The target is the sulfur carrier subunit of molybdopterin synthase: MVKVEFLGPIGKADMELEVSSLKELKEVLKKDQELSSWLEDCAVAVNDTIVNSLEVALRSGDRVSLLPPVCGG

The starting binder is an antibody Fv: VH: QVQLVQSGAEVKKPGASVKVSCKGSGYIFLHRAIHWVRQAPGQRLEWIGEISAMWDIERYNQKFKGRVTLTVDISASTAYMELSSLRSEDTAVYYCARLSRGGLQDPIWGQGTLVTVSS VL: DVVMTQSPLSLPVTPGEPASISCRSSQSLVDSKGITLLNWYLQKPGQSPQLLIYGVSNRASGVPDRFSGSGSGTDFTLKISRVEAEDVGVYYCMQALEYPLTFGQGTKVEIK

Predicted structure:
Amino acid sequence: MVKVEFLGPIGKADMELEVSSLKELKEVLKKDQELSSWLEDCAVAVNDTIVNSLEVALRSGDRVSLLPPVCGG
Amino acid sequence: QVQLVQSGAEVKKPGASVKVSCKGSGYIFLHRAIHWVRQAPGQRLEWIGEISAMWDIERYNQKFKGRVTLTVDISASTAYMELSSLRSEDTAVYYCARLSRGGLQDPIWGQGTLVTVSS
Amino acid sequence: DVVMTQSPLSLPVTPGEPASISCRSSQSLVDSKGITLLNWYLQKPGQSPQLLIYGVSNRASGVPDRFSGSGSGTDFTLKISRVEAEDVGVYYCMQALEYPLTFGQGTKVEIK
Repeated sequence: MVKVEFLGPIGKADMELEVSSLKELKEVLKKDQELSSWLEDCAVAVNDTIVNSLEVALRSGDRVSLLPPVCGG
Repeated sequence: QVQLVQSGAEVKKPGASVKVSCKGSGYIFLHRAIHWVRQAPGQRLEWIGEISAMWDIERYNQKFKGRVTLTVDISASTAYMELSSLRSEDTAVYYCARLSRGGLQDPIWGQGTLVTVSS
Repeated sequence: DVVMTQSPLSLPVTPGEPASISCRSSQSLVDSKGITLLNWYLQKPGQSPQLLIYGVSNRASGVPDRFSGSGSGTDFTLKISRVEAEDVGVYYCMQALEYPLTFGQGTKVEIK
């Protein structure tokens, strides 16, 4: 299970998902219409490290954080 | 520094297409949507559309009736706007911008690209 | 489309005097969470637009406190308490609630 955290003003509770990559996570999150207005402006971190590629594998126990624009500056 | 740099001015004939580039630097380009806005001479700003490569989000102003295509080259940190079937009323300065709809704002605008459509 | 209407369209001011710009939307700009999605931009001569105010009344980073925004629902106001020479340009309100995003006609502020 991968834990997904939504930081700042997004206001969504943490999720646990069975996904093995950022690409898989993307497809799951895109289906939530309430979330979509935030997604396009969020930075993404895996285990507290900001990522700059969709080519990121995810393993059980990994944490993915969605960071709204102003949180990081 | 964070910036968006656009391709240079274009002169086109009616019926042609134009493709404007917008290269981002100083931030992780993939994470943020790019919006396109134009301003015809003496006119208000007009939103064209937006694209987020990370989330496969594309939104278009219906006023352009499918004449606009937005794309991103992730590896080059470059967004593109292609406008086809050009008309003289498409003469405008075209901007790319990093915008946010939410109350948390960190906007950056490109310098603008003048597209002139004349016979 | 949400229509944004500004007044005045031209605003000559004397340096040091206040200025006030009105913006009206054709529908409420309040979202389902109670956030009002109305922003103000300044386009200085020869420059790209820059954000002044977001969410009706919040100053963007680096914007002097002589700029203030107010309003609710469909009626909004931008005020400059003491206009300075550097404040010349065209001011736009913008709604971000509905697609397509739409701007007002602009208010040209110039020094007399």

The site centers on an acidic target loop containing Glu40 and Asp41. Around it lie a helical stretch from Lys26 to Leu39, strand residues Ala43, Val44 and Leu66, and loops near Ile10, Val51 and Pro69. Every structure and binding verdict here comes from computation, with no experimental measurement behind it. Numbering runs sequentially along each chain, not by an antibody scheme. Each mutant is built on the current lead, initially the starting Fv, and compared with it.

The first mutant changes heavy isoleucine 57 to tyrosine and heavy arginine 59 to leucine, both in CDR-H2. The isoleucine grazes target Ser36 and Glu40, and the arginine forms a salt bridge with that glutamate. The predicted interaction loses a great deal of strength against the current lead, and no reliable binding pose emerges. Losing the salt bridge is a plausible cause, though the bulkier tyrosine could also contribute.

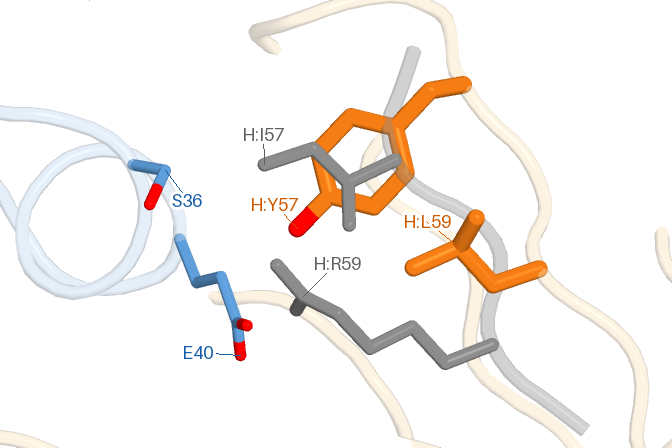
Heavy isoleucine 57 to tyrosine and arginine 59 to leucine beside target Ser36 and Glu40, with old side chains gray, new ones orange and target residues blue. Dashes in these pictures mark polar contacts in a single prediction; the discussion ignores those that don't recur across predictions.

Next come heavy leucine 30 to isoleucine in CDR-H1 and heavy glutamine 105 to tyrosine in CDR-H3. The leucine rests against target Ser53, while the glutamine has no consistent partner. The computed call is that binding is flat, so neither is kept. The isoleucine sits against target Asn52, the tyrosine hydrogen-bonds to target Asp41 and contacts Pro69, and heavy Leu104 picks up target Trp38. Extra contacts evidently do not guarantee a better prediction.

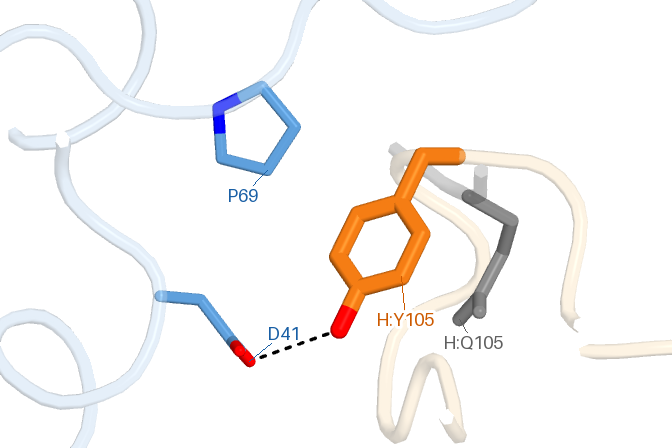
Heavy glutamine 105 to tyrosine, with target Asp41 and Pro69.

Heavy tryptophan 55 to glutamate is a single substitution in CDR-H2. The tryptophan lies against target Lys26, Leu29, Leu39 and Leu66 and hydrogen-bonds to the Leu39 backbone. The substitution is expected to lower affinity sharply, and the mutant cannot be placed on the target with confidence. The likely reason is that this leucine-rich patch needs a large nonpolar partner, and a carboxylate is costly to bury there even with a lysine nearby.

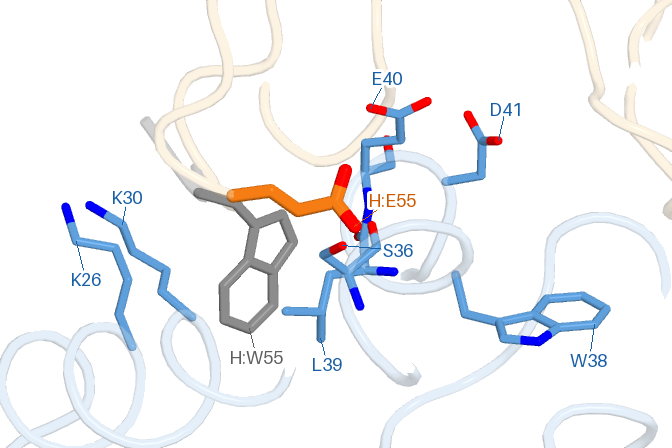
Heavy tryptophan 55 to glutamate, overlaid on the earlier pose, with target Lys26, Lys30, Leu39 and Glu40.

Another mutant pairs heavy histidine 31 to phenylalanine in CDR-H1 with heavy serine 100 to threonine in CDR-H3. The histidine contacts target Ala43 and Val44 and hydrogen-bonds to the Val51 backbone, while the serine just brushes target Asp41. Judged against the current lead, the pair confers no real change in predicted binding and is set aside. The phenylalanine lies against target Cys42, Ala43 and Val51, and the threonine makes no lasting contact. Nonpolar packing may roughly repay the lost hydrogen bond.

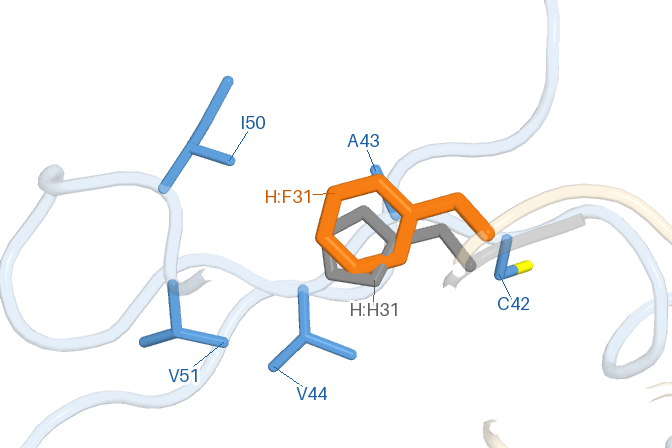
Heavy histidine 31 to phenylalanine, with target Cys42, Ala43, Val44 and Val51.

Now take heavy histidine 31 to tryptophan with heavy tryptophan 55 to lysine. These replace the ring on target Ala43 and Val44 and the ring among the target leucines. The modelled antibody holds on far more loosely than the current lead does, with no trustworthy pose. Given the glutamate result, a charged residue in place of heavy Trp55 is the natural suspect, although crowding at heavy position 31 cannot be excluded.

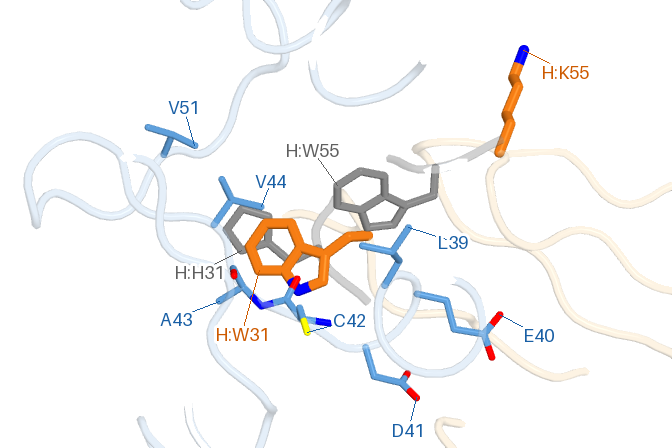
Heavy histidine 31 to tryptophan and tryptophan 55 to lysine, overlaid on the earlier pose, with target Leu39 through Val44 and Val51.

Heavy histidine 31 to phenylalanine also appears alongside light threonine 36 to serine in CDR-L1. The histidine has its hydrogen bond to the target Val51 backbone, and the threonine has no regular contact. This mutant is predicted to come out level with the current lead, which stays unchanged. The phenylalanine again meets target Cys42, Ala43 and Val51, and the serine finds no partner, suggesting the same even trade.

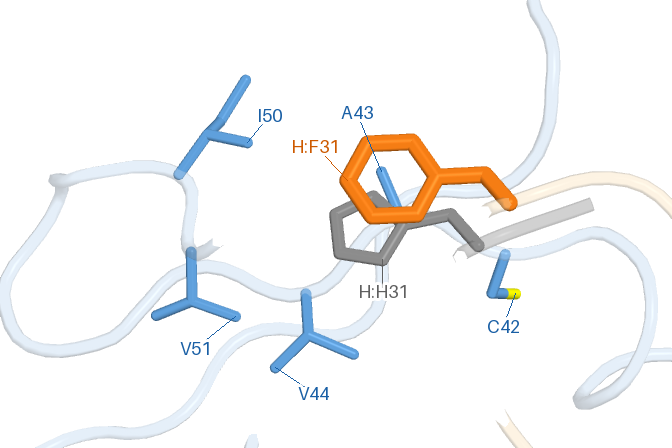
Heavy histidine 31 to phenylalanine among target Cys42, Ala43, Val44, Ile50 and Val51.

The next pair is heavy alanine 33 to tyrosine in CDR-H1 and heavy aspartate 56 to tryptophan in CDR-H2. The alanine nestles against target Glu40, their backbones hydrogen-bonded. The aspartate forms salt bridges with target Lys26 and Lys30, though it also sits near Glu27. The computed interaction loses strength against the current lead, and the pose becomes uncertain. Tyrosine may be too large for such a close approach, and tryptophan cannot replace the salt bridges, but the two effects are not separated.

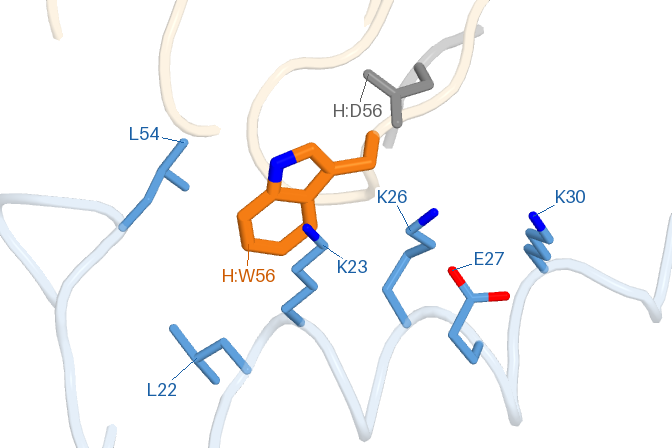
Heavy aspartate 56 to tryptophan, with target Lys26, Glu27 and Lys30.

Within CDR-H3, heavy serine 100 to asparagine comes with heavy glycine 102 to glutamine. The serine only skims target Asp41, and the glycine has no stable contact. The call is that predicted binding is up, and this mutant becomes the current lead. The asparagine hydrogen-bonds to target Asp41, and the glutamine lightly touches target Ser37 and Trp38. Heavy Leu104 also settles against target Trp38 and Pro69, while the heavy Trp55 backbone bonds to target Lys30. Asparagine's longer reach may help seat the loop, though neither substitution can claim the gain alone.

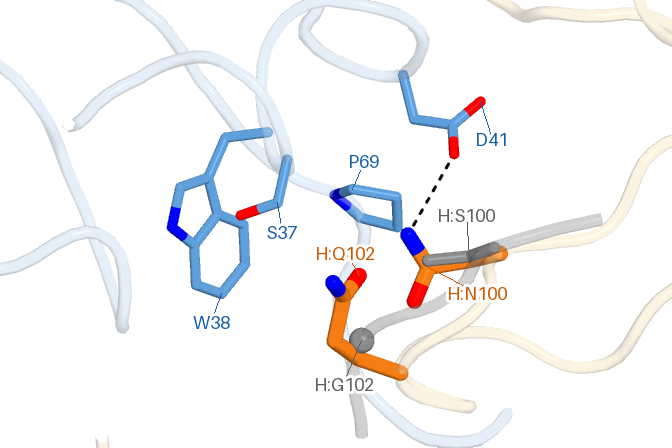
Heavy serine 100 to asparagine and glycine 102 to glutamine, with target Ser37, Trp38, Asp41 and Pro69.

On that background, heavy leucine 30 to isoleucine is combined with heavy serine 52 to glycine in CDR-H2. The leucine now touches target Asn52, and the serine lies against target Glu40. The pair is expected to lower affinity and is dropped. Isoleucine keeps the Asn52 contact, but glycine loses Glu40, and heavy Trp55 gives up contacts with target Lys30 and Glu40. Since the isoleucine is tolerated in an earlier mutant, a loop loosened by glycine is the likelier explanation.

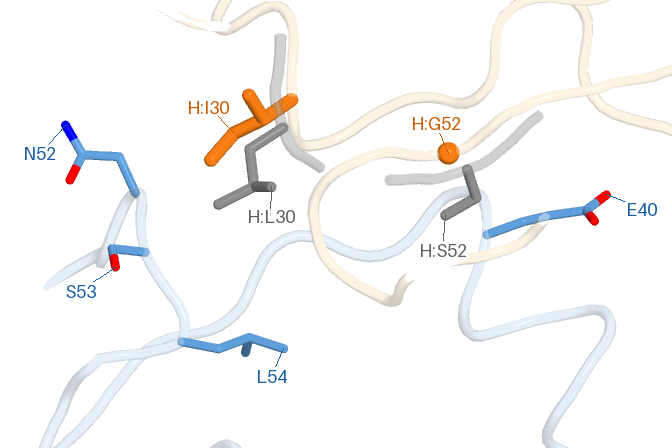
Heavy leucine 30 to isoleucine and serine 52 to glycine, with target Glu40, Asn52, Ser53 and Leu54.

Consider heavy alanine 33 to leucine with heavy aspartate 106 to threonine in CDR-H3. The alanine's backbone now bonds to both target Glu40 and Asp41, while the aspartate grazes target Gly72 and Gly73. Judged against the current lead, this mutant has diminished predicted binding. Leucine still touches Glu40, but both hydrogen bonds disappear, as does the salt bridge from heavy Arg32 to target Asp41. A new bridge from heavy Arg101 to target Glu40 apparently fails to compensate. As with tyrosine, bulk at heavy position 33 probably pushes the acidic loop away.

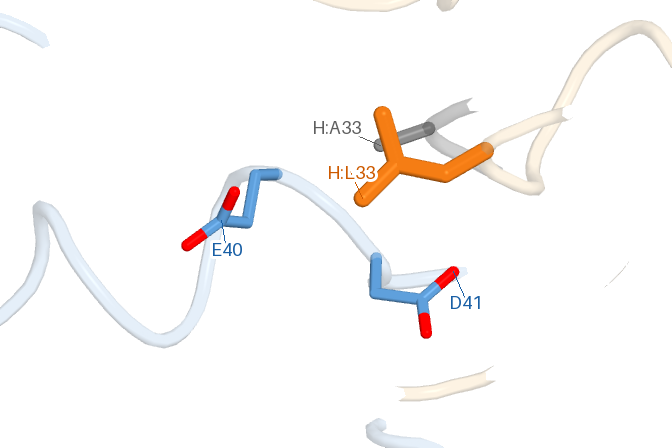
Heavy alanine 33 to leucine, with target Glu40 and Asp41.

Heavy arginine 32 to glutamine alters the neighboring CDR-H1 residue, which forms a salt bridge with target Asp41 and leans on Pro69. After this substitution, the antibody is predicted to hold on more loosely than the current lead does. Glutamine makes only glancing contact with target Glu40, Asp41 and Pro69, and heavy Leu104 also loses Pro69. Heavy Leu30 and His31 gain contacts with target Leu54 and Val44, respectively, but arginine's charge and reach seem to matter more.

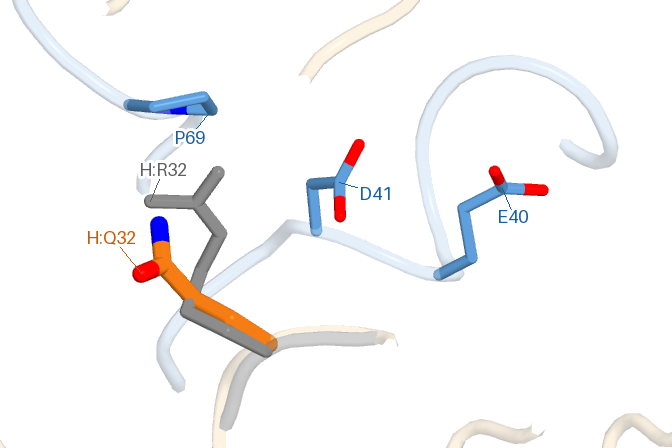
Heavy arginine 32 to glutamine, with target Glu40, Asp41 and Pro69.

On the other chain, light lysine 33 to arginine in CDR-L1 comes with light tyrosine 99 to threonine in CDR-L3. The lysine hydrogen-bonds to the backbone of target Ile10, and the tyrosine hardly reaches target Glu40. The prediction puts this mutant ahead of the current lead, so both substitutions carry forward. Arginine keeps the hydrogen bond and adds packing against Ile10, while threonine has no persistent contact. The broad guanidinium group may cover this loop better, though removing the tyrosine could also help.

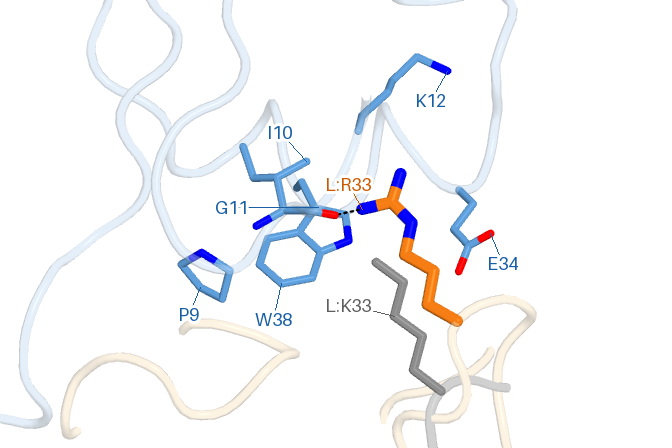
Light lysine 33 to arginine, with target Pro9 through Lys12, Glu34 and Trp38.

Back in CDR-H3, the substitutions are heavy glutamine 102 to histidine and heavy glutamine 105 to glycine. The former glutamine now hydrogen-bonds to target Ser37 and rests on Trp38, and the latter contacts target Pro69. The modelled interaction keeps about the strength of the current lead, and both glutamines stay. Histidine retains Trp38 without the hydrogen bond, and glycine only brushes target Pro69 and Gly72. The lost contacts may be worth little, or the changes may offset each other.

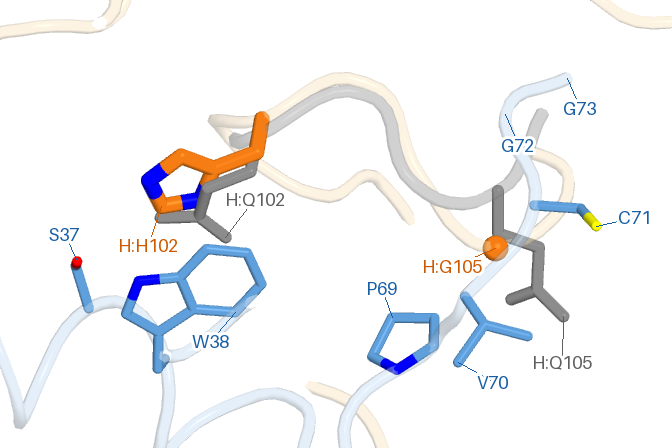
Heavy glutamine 102 to histidine and glutamine 105 to glycine, with target Ser37, Trp38 and Pro69 through Gly73.

Heavy histidine 31 to phenylalanine is then made alone. Here the histidine touches target Ala43 and bonds to the Val51 backbone. The computed call is that binding is up, making this the current lead. Phenylalanine sits against target Ala43 and Ile50, a nonpolar surface that should suit it. Heavy His35 and Ser52 gain hydrogen bonds to target Glu40, and heavy Trp55 reaches target Cys42, although heavy Arg59 loses a bond to target Ser36. The two earlier mutants with this phenylalanine come out level, so its benefit may depend on the intervening substitutions, or its earlier partners may mask it.

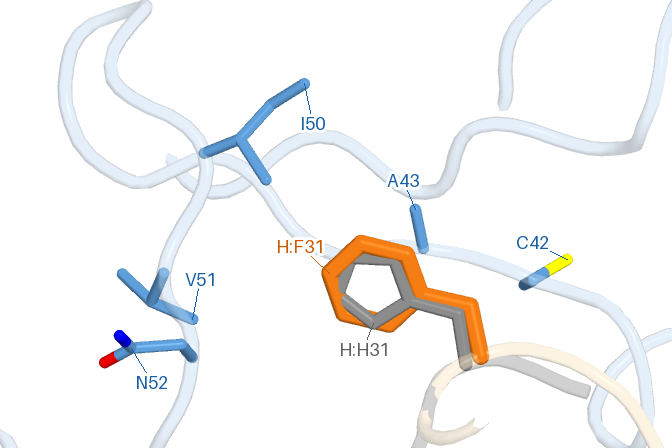
Heavy histidine 31 to phenylalanine, with target Cys42, Ala43, Ile50, Val51 and Asn52.

Another mutant combines heavy aspartate 56 to asparagine with heavy leucine 99 to isoleucine in CDR-H3. The aspartate has a salt bridge to target Lys26 and a backbone hydrogen bond to Lys30, while the leucine grazes target Asp41. The pair is expected to lower affinity and is not kept. Asparagine merely skims target Lys26, Lys30 and Leu54, and isoleucine touches Asp41 as faintly as before. Heavy Trp55 loses target Leu29 and Cys42, and heavy His35 loses its bond to target Glu40. The missing negative charge is the likeliest cause, consistent with the tryptophan mutant at heavy position 56, though neither isolates it.

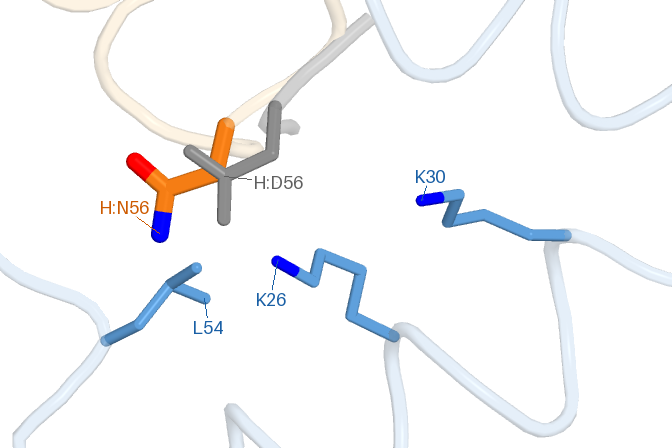
Heavy aspartate 56 to asparagine, with target Lys26, Lys30 and Leu54.

The best design overall carries heavy Phe31, Asn100 and Gln102 with light Arg33 and Thr99. Its interface is modelled confidently, and it is predicted to bind far better than the starting Fv.

Its sequence is: VH: QVQLVQSGAEVKKPGASVKVSCKGSGYIFLFRAIHWVRQAPGQRLEWIGEISAMWDIERYNQKFKGRVTLTVDISASTAYMELSSLRSEDTAVYYCARLNRQGLQDPIWGQGTLVTVSS VL: DVVMTQSPLSLPVTPGEPASISCRSSQSLVDSRGITLLNWYLQKPGQSPQLLIYGVSNRASGVPDRFSGSGSGTDFTLKISRVEAEDVGVYYCMQALETPLTFGQGTKVEIK

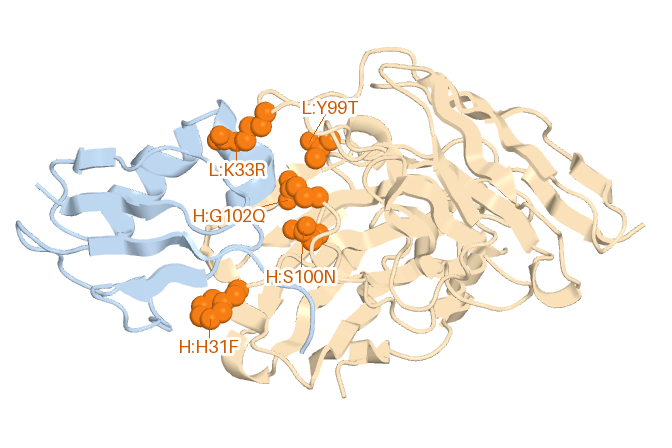
The whole final complex, with the target pale blue, the antibody pale orange and side chains that differ from the start as orange spheres.

For this target, the predictions favor a large aromatic anchor, heavy Trp55, on target Leu29, Leu39 and Leu66, with complementary charges around it. Heavy Arg32 pairs with target Asp41, heavy Arg59 and Arg101 with target Glu40, and heavy Asp56 with target Lys26. Close to the acidic loop, they favor small residues that can hydrogen-bond to it, namely heavy Ser52 and, through its backbone, heavy Ala33.

Further predicted gains come from amides at heavy 100 and 102, facing target Asp41 and Ser37, and from light Arg33 on target Ile10 together with light Thr99, each supported only as a pair. With those in place, phenylalanine is preferred to histidine at heavy 31. Heavy 105 looks tolerant. The predictions argue against a charge at heavy 55 or losing the arginine at heavy 32. Less directly, they also disfavor neutralizing heavy 56 or 59, adding bulk at heavy 33, and putting glycine at heavy 52.